Interviewer: How does a nanobody grip a largely helical site where greasy side chains sit among charges and hydroxyls? The target is a phage family protein, possibly one domain of it.

Target sequence: MLDNLEKARQEKNISLVSMATVLGVKYQTLREKINGTSEFKFKEALIIQEEFFPEYEIKFLFKK

Starting nanobody: QVQLVETGGGLVQAGGSLRLSCAASGNISKLFLLGWYRQAPGKQRELVAAIARGGGKNYADSVQGRFTISRDNAKNAVYLQMNSLTPEDTAVYFCNAERRLSRRSGRFEDYWGQGTQVTVSS

Here is the predicted structure of the unmutated complex.
């Protein structure tokens, strides 16, 4: 579980559908990446940070 | 504030087609995400299709290949073309929009229409 990413997402009221759609992945695939069942690619993490969380460090958001 | 009004619902025979329209107040080109959700009796509301400001699309597996989401910025509207309908598609369909409230906070808000009934008879 990426606790920092999930907390930041909820604080900003960002939907999982928005994140999945921006990344070009299915909703379930995004859920698996957030809960730690599969990994984010670095390009995906960069897109998320730049689009939704520009004030956060990638290292902080994607820390396990 | 964004107001959303759905039209185009109705009764259709299995195998038929419908096109849903959602008229929005304000400028939809600035909305982050536009989408359609549906809710059948006794079930949770579920994503049907979404389209991002950048053009990316997302479809539920159950509608992939049959439904197409599109938007027309000039008409300030979003559409859902539904083909090859089955009784399992029977639901109230809701238009949804997500907007970034402020670049400083980065917080989002979402808006919902009142819904339009789609009924597919066998």
């Amino acid at each position: 579980m990426l606790d920092n990413l999930e907390k930041a997402r909820q604080e900003k009221n960002i939907s999982l559908v928005s994140m999945a759609t921006v990344l070009g992945v299915k909703y379930q695939t995004l859920r698996e990446k957030i809960n730690g069942t599969s990994e984010f690619k670095f390009k995906e993490a960069l897109i998320i940070q730049e689009e939704f969380f520009p004030e956060y460090e990638i290292k902080f958001l994607f820390k396990k | 504030q964004v107001q959303l009004v759905e039209t185009g619902g109705g009764l259709v025979q299995a195998g038929g087609s419908l096109r849903l329209s959602c008229a929005a107040s304000g400028n939809i080109s600035k909305l982050f995400l536009l989408g359609w959700y549906r809710q059948a009796p006794g079930k949770q509301r579920e994503l049907v299709a979404a389209i991002a400001r950048g053009g990316g699309k997302n479809y539920a597996d159950s509608v992939q290949g049959r439904f197409t989401i599109s938007r027309d910025n000039a008409k300030n509207a979003v559409y859902l073309q539904m083909n090859s309908l089955t009784p399992e598609d029977t639901a109230v369909y809701f238009c949804n929009a997500e907007r970034r409230l402020s670049r400083r906070s980065g917080r989002f808000e979402d808006y919902w229409g009142q819904g339009t009934q789609v009924t597919v008879s066998s």

Designer: It must bury the greasy parts without stranding the polar ones. Every structure and outcome here is computed, with nothing measured. Numbering runs sequentially along each chain, not by an antibody scheme.

Interviewer: Each round is compared with the parent, the best design so far. What do S105L and G106S do in CDR3?

Designer: Both original residues graze target Lys12. Predicted binding is greatly reduced. Ser106 reaches target Glu51 and Phe52, but binder Phe32 loses target Ser18 and Glu51, so the added bulk may shift the fit.

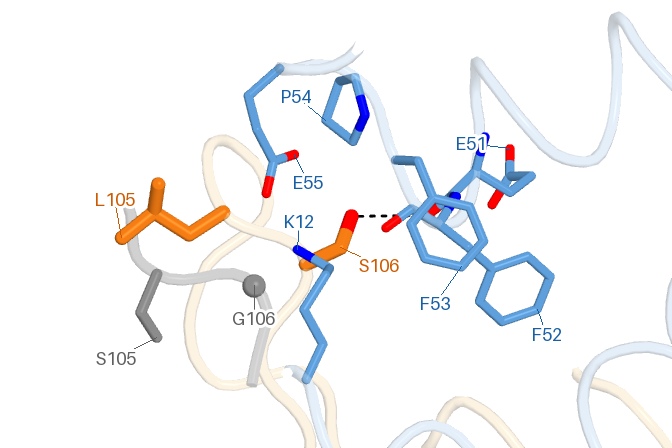
S105L and G106S near target Lys12, Glu51 and Phe52, with old side chains gray, new ones orange and target residues blue. These views use one predicted model apiece and draw its polar contacts as dashes; the discussion ignores those that don't recur across predictions.

Interviewer: And R100K with F108I, in the same loop?

Designer: Arg100 salt-bridges target Glu51 and bonds to its backbone, while Phe108 rests against target Ile14 and Phe52. The pair is expected to hurt badly. No reliable pose emerges to explain why.

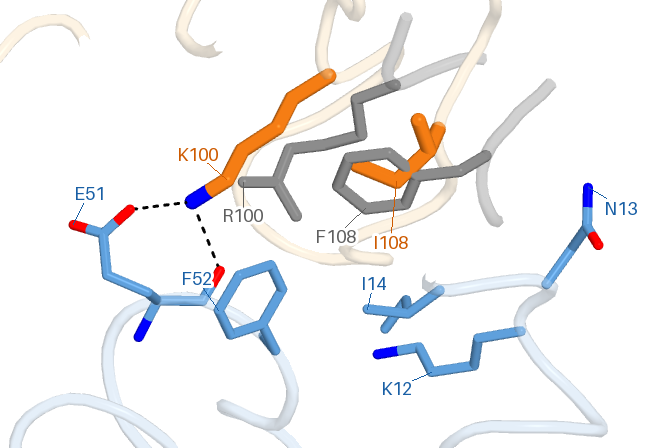
R100K and F108I with target Ile14, Glu51 and Phe52.

Interviewer: What about A52T and G54R in CDR2?

Designer: Ala52 skims target Thr21, and Gly54 has no lasting contact. Predicted binding is improved, making this the parent. Thr52 settles against that threonine, perhaps filling a gap, while Arg54 finds no steady partner. Neither swap can take sole credit.

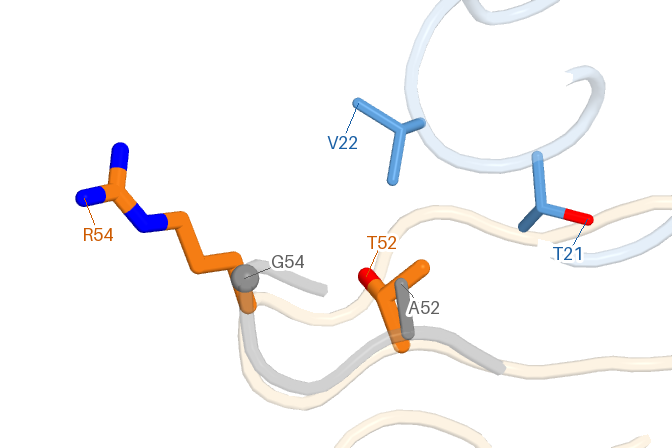
A52T and G54R with target Thr21 and Val22.

Interviewer: How do F32M, S105T and F108I fare?

Designer: Phe32 in CDR1 touches target Ser18, Val22, Glu51 and Phe52. Ser105's backbone now bonds to target Lys12, and Phe108 covers target Ile14 and Phe52. Predicted binding drops sharply, without a trustworthy pose. F108I has now accompanied that result twice, suggesting the ring matters, though other swaps came with it.

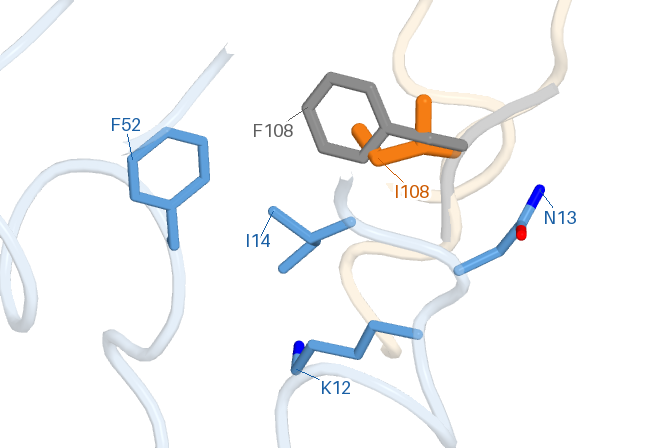
F108I beside target Ile14 and Phe52.

Interviewer: E109F alone?

Designer: Glu109 in CDR3 only brushes target Asn13. The swap should hurt considerably, according to the prediction. Phenylalanine makes the same faint contact, so the contacts leave this unexplained.

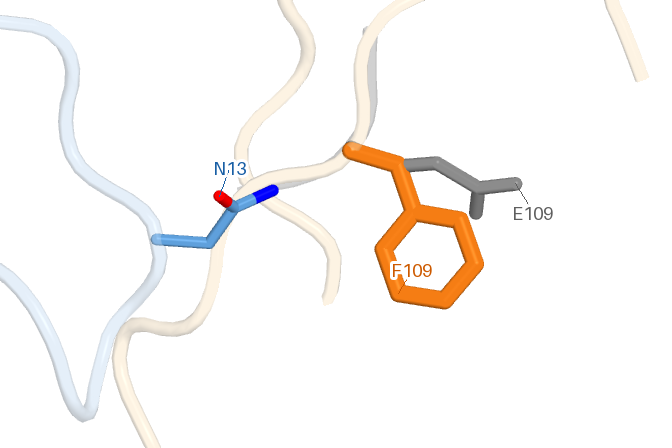
E109F near target Asn13.

Interviewer: And K57T in CDR2?

Designer: Lys57 lightly touches target Thr21. Predicted binding is essentially unchanged, and the parent stays. Threonine is equally peripheral, suggesting the charge contributes little.

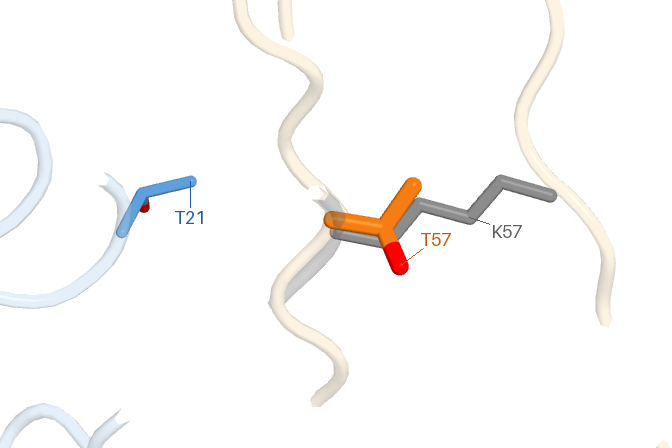
K57T near target Thr21.

Interviewer: What happens with A50G and Y59F, also in CDR2?

Designer: Ala50 grazes target Val17 and Thr21, and Tyr59's backbone bonds to target Lys26. There is a large reduction in predicted binding. Neither new residue holds a contact, and binder Leu47 and Asn58 pick up target Tyr27. Glycine may loosen the strand and let the interface slide.

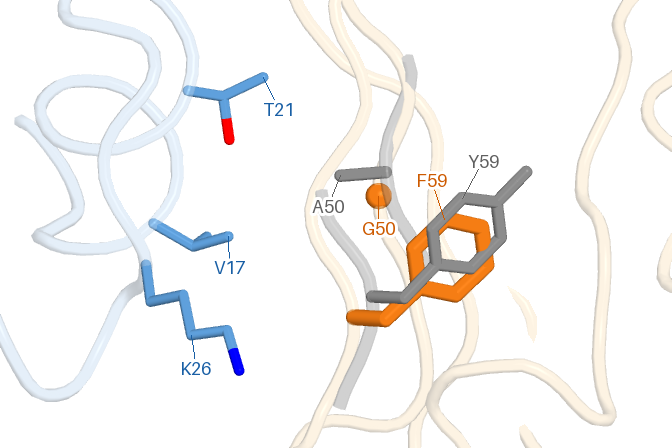
A50G and Y59F with target Val17, Thr21 and Lys26.

Interviewer: Back in CDR3, S105G?

Designer: Ser105 bonds to target Lys12 through its backbone. Predicted binding is reduced. The bond survives, so the cost may lie in glycine's extra flexibility.

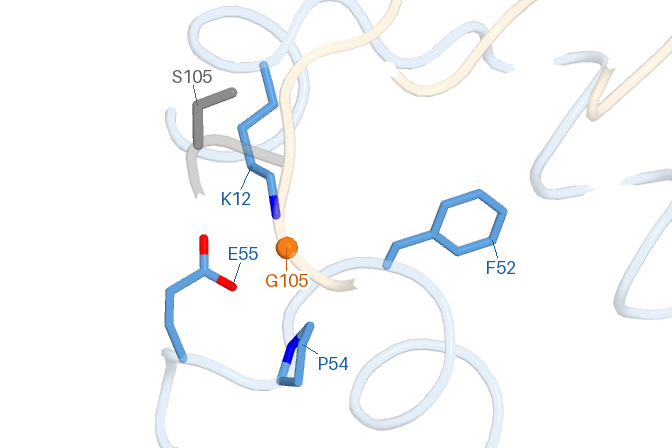
S105G near target Lys12, with the old binder overlaid on the new pose.

Interviewer: What does T52L do?

Designer: Thr52 in CDR2 leans on target Thr21. This swap is expected to help and is carried forward. Leucine spans target Thr21 and Val22, probably burying more nonpolar helix surface with its longer side chain.

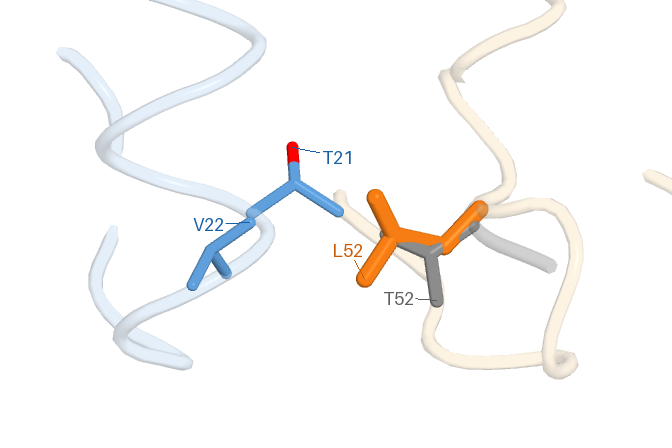
T52L with target Thr21 and Val22.

Interviewer: And L34V, R53S and Y59F together?

Designer: Leu34 in CDR1 and Arg53 in CDR2 lack steady contacts, while Tyr59 has its backbone bond to target Lys26. Predicted binding improves, and all three join the parent. Phe59 keeps the bond, and binder Arg54 gains a salt bridge to target Glu51. Removing the neighboring arginine may let it reorient, though no swap is isolated. Y59F evidently can be tolerated, which casts suspicion on A50G earlier.

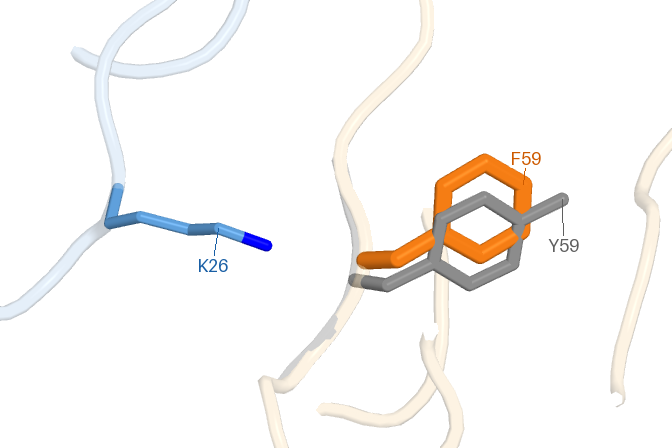
Y59F beside target Lys26.

Interviewer: What about F32I with R54S?

Designer: Phe32 sits among target Ser18, Val22, Glu51 and Phe52, and Arg54 pairs with that glutamate. Modelled binding falls steeply. Neither replacement holds onto the target, and binder Arg100 loses its bond to the backbone of target Glu51. Both new side chains are probably too short.

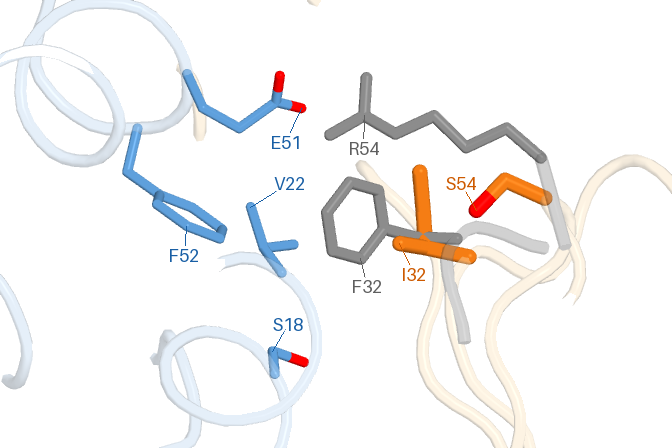
F32I and R54S with target Ser18, Val22, Glu51 and Phe52.

Interviewer: L33I in CDR1?

Designer: Leu33 lies across target Val17, Ser18 and Thr21. Predicted binding stays about level, so the parent keeps leucine. Isoleucine gives up only the serine contact, apparently preserving enough hydrophobic cover.

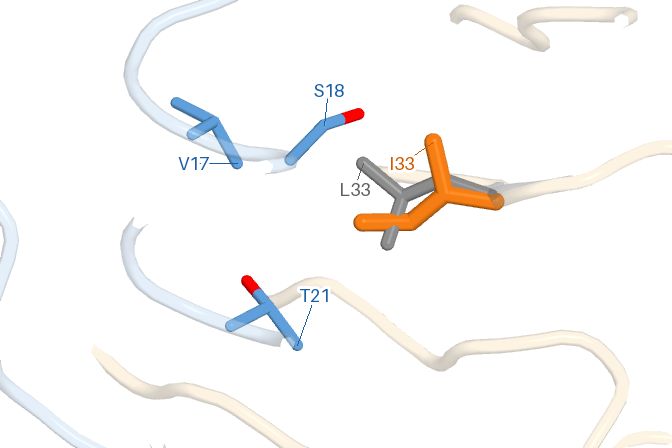
L33I with target Val17, Ser18 and Thr21.

Interviewer: And L33Y with R100Y?

Designer: Leu33 covers that same patch, and Arg100 holds target Glu51. These swaps are expected to hurt severely. No dependable pose results, but crowding at the helix and a lost salt bridge are both plausible.

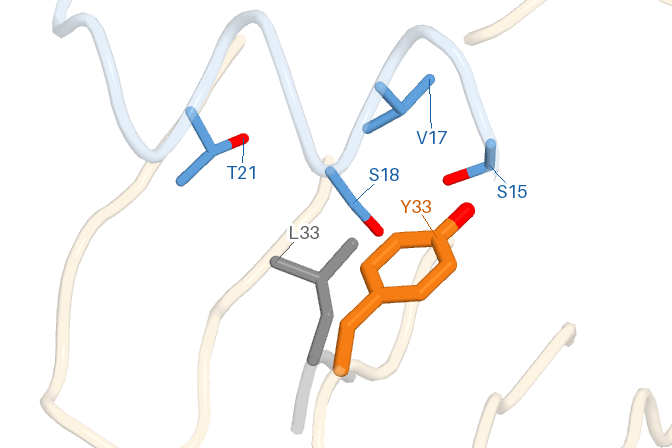
L33Y with target Ser15, Val17, Ser18 and Thr21.

Interviewer: How about F59Y and R100E?

Designer: Phe59's backbone bonds to target Lys26, and Arg100 pairs with target Glu51. Predicted binding is much reduced. Tyr59 keeps its bond, but Glu100 has no partner, and binder Leu33 slips off target Val17 and Ser18. Repulsion between the glutamates seems the likelier cause, since earlier parents carry Tyr59.

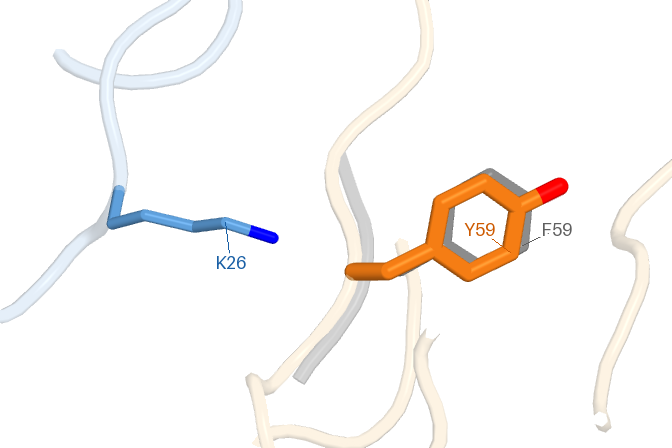
F59Y beside target Lys26.

Interviewer: What of F59H, G106A and R107K?

Designer: Phe59 bonds to target Lys26, Gly106 skims target Lys12 and Ile14, and Arg107 bonds to the backbone of target Glu11. The predicted loss is large. His59 and Ala106 retain their contacts, but Lys107 trades its hydrogen bond for a touch on target Lys12. Binder Asn58 and Glu98 also lose bonds, suggesting a disturbed polar network.

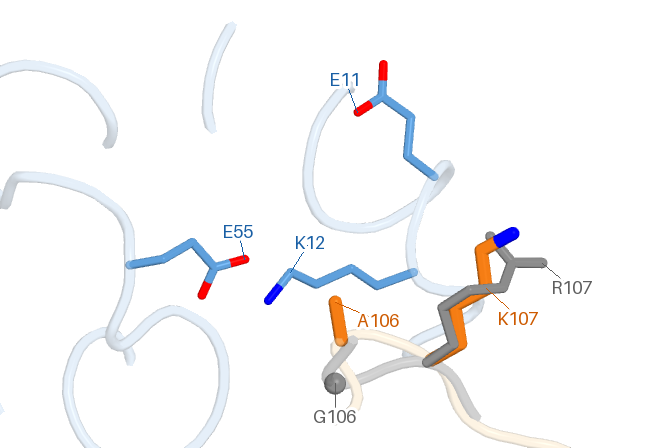
G106A and R107K near target Glu11 and Lys12.

Interviewer: And L52Q with E98S?

Designer: Leu52 covers target Thr21 and Val22, while Glu98 in CDR3 hydrogen-bonds to target Ser15 and Ser18. Expected binding is far weaker. The nanobody adopts another pose, with Gln52 at target Leu46 and Glu50, and Ser98 at target Lys43. Losing a greasy contact and a polar anchor together may dislodge it.

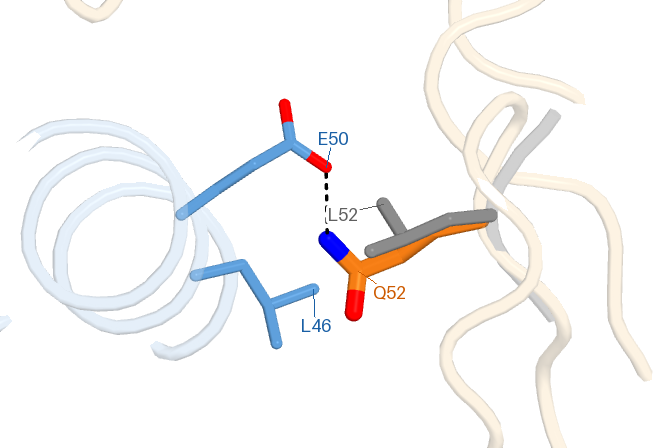
L52Q with target Leu46 and Glu50, the old binder overlaid on the new pose.

Interviewer: What does L33Q do?

Designer: Leu33 contacts target Val17, Ser18 and Thr21. Predicted binding is strongly reduced. Glutamine keeps only the valine, probably because its amide suits this patch poorly, whereas nonpolar isoleucine is tolerated.

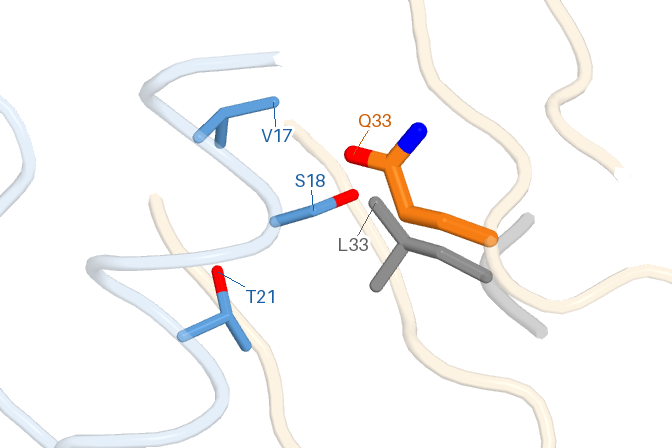
L33Q with target Val17, Ser18 and Thr21.

Interviewer: Which design comes out best overall?

Designer: The one carrying L34V, A52L, R53S, G54R and Y59F. Its predicted binding is greatly improved over the start, and its interface is modelled with confidence.

Final sequence: QVQLVETGGGLVQAGGSLRLSCAASGNISKLFLVGWYRQAPGKQRELVAAILSRGGKNFADSVQGRFTISRDNAKNAVYLQMNSLTPEDTAVYFCNAERRLSRRSGRFEDYWGQGTQVTVSS

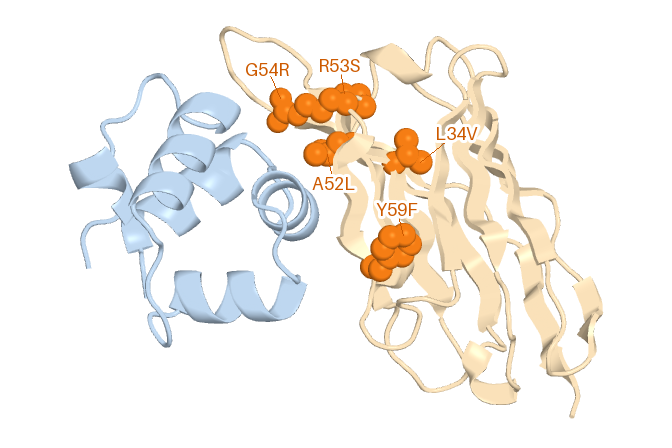
The final complex, with the target pale blue, the binder pale orange and side chains that differ from the start as orange spheres.

Interviewer: So what does this target want from a binder?

Designer: The predictions favor a hydrophobic center: leucine or isoleucine at binder position 33 over target Val17 and Thr21, and leucine at 52 over target Thr21 and Val22. They also favor binder Phe32 and Phe108 around target Phe52.

Around that center, they favor binder Arg54 and Arg100 facing target Glu51, binder Glu98 meeting target Ser15 and Ser18, and binder Arg107 reaching the backbone of target Glu11. Support for these charges and both rings comes only from combined swaps. Binder position 59 works through its backbone and accepts tyrosine or phenylalanine.

On the binder, the predictions argue against glutamine at 33, glycine at 105 and phenylalanine at 109. With less certainty, they discourage glycine at 50, extra bulk at 106, a polar amide at 52, negative charge at 100, and giving up the ring at 32 or 108.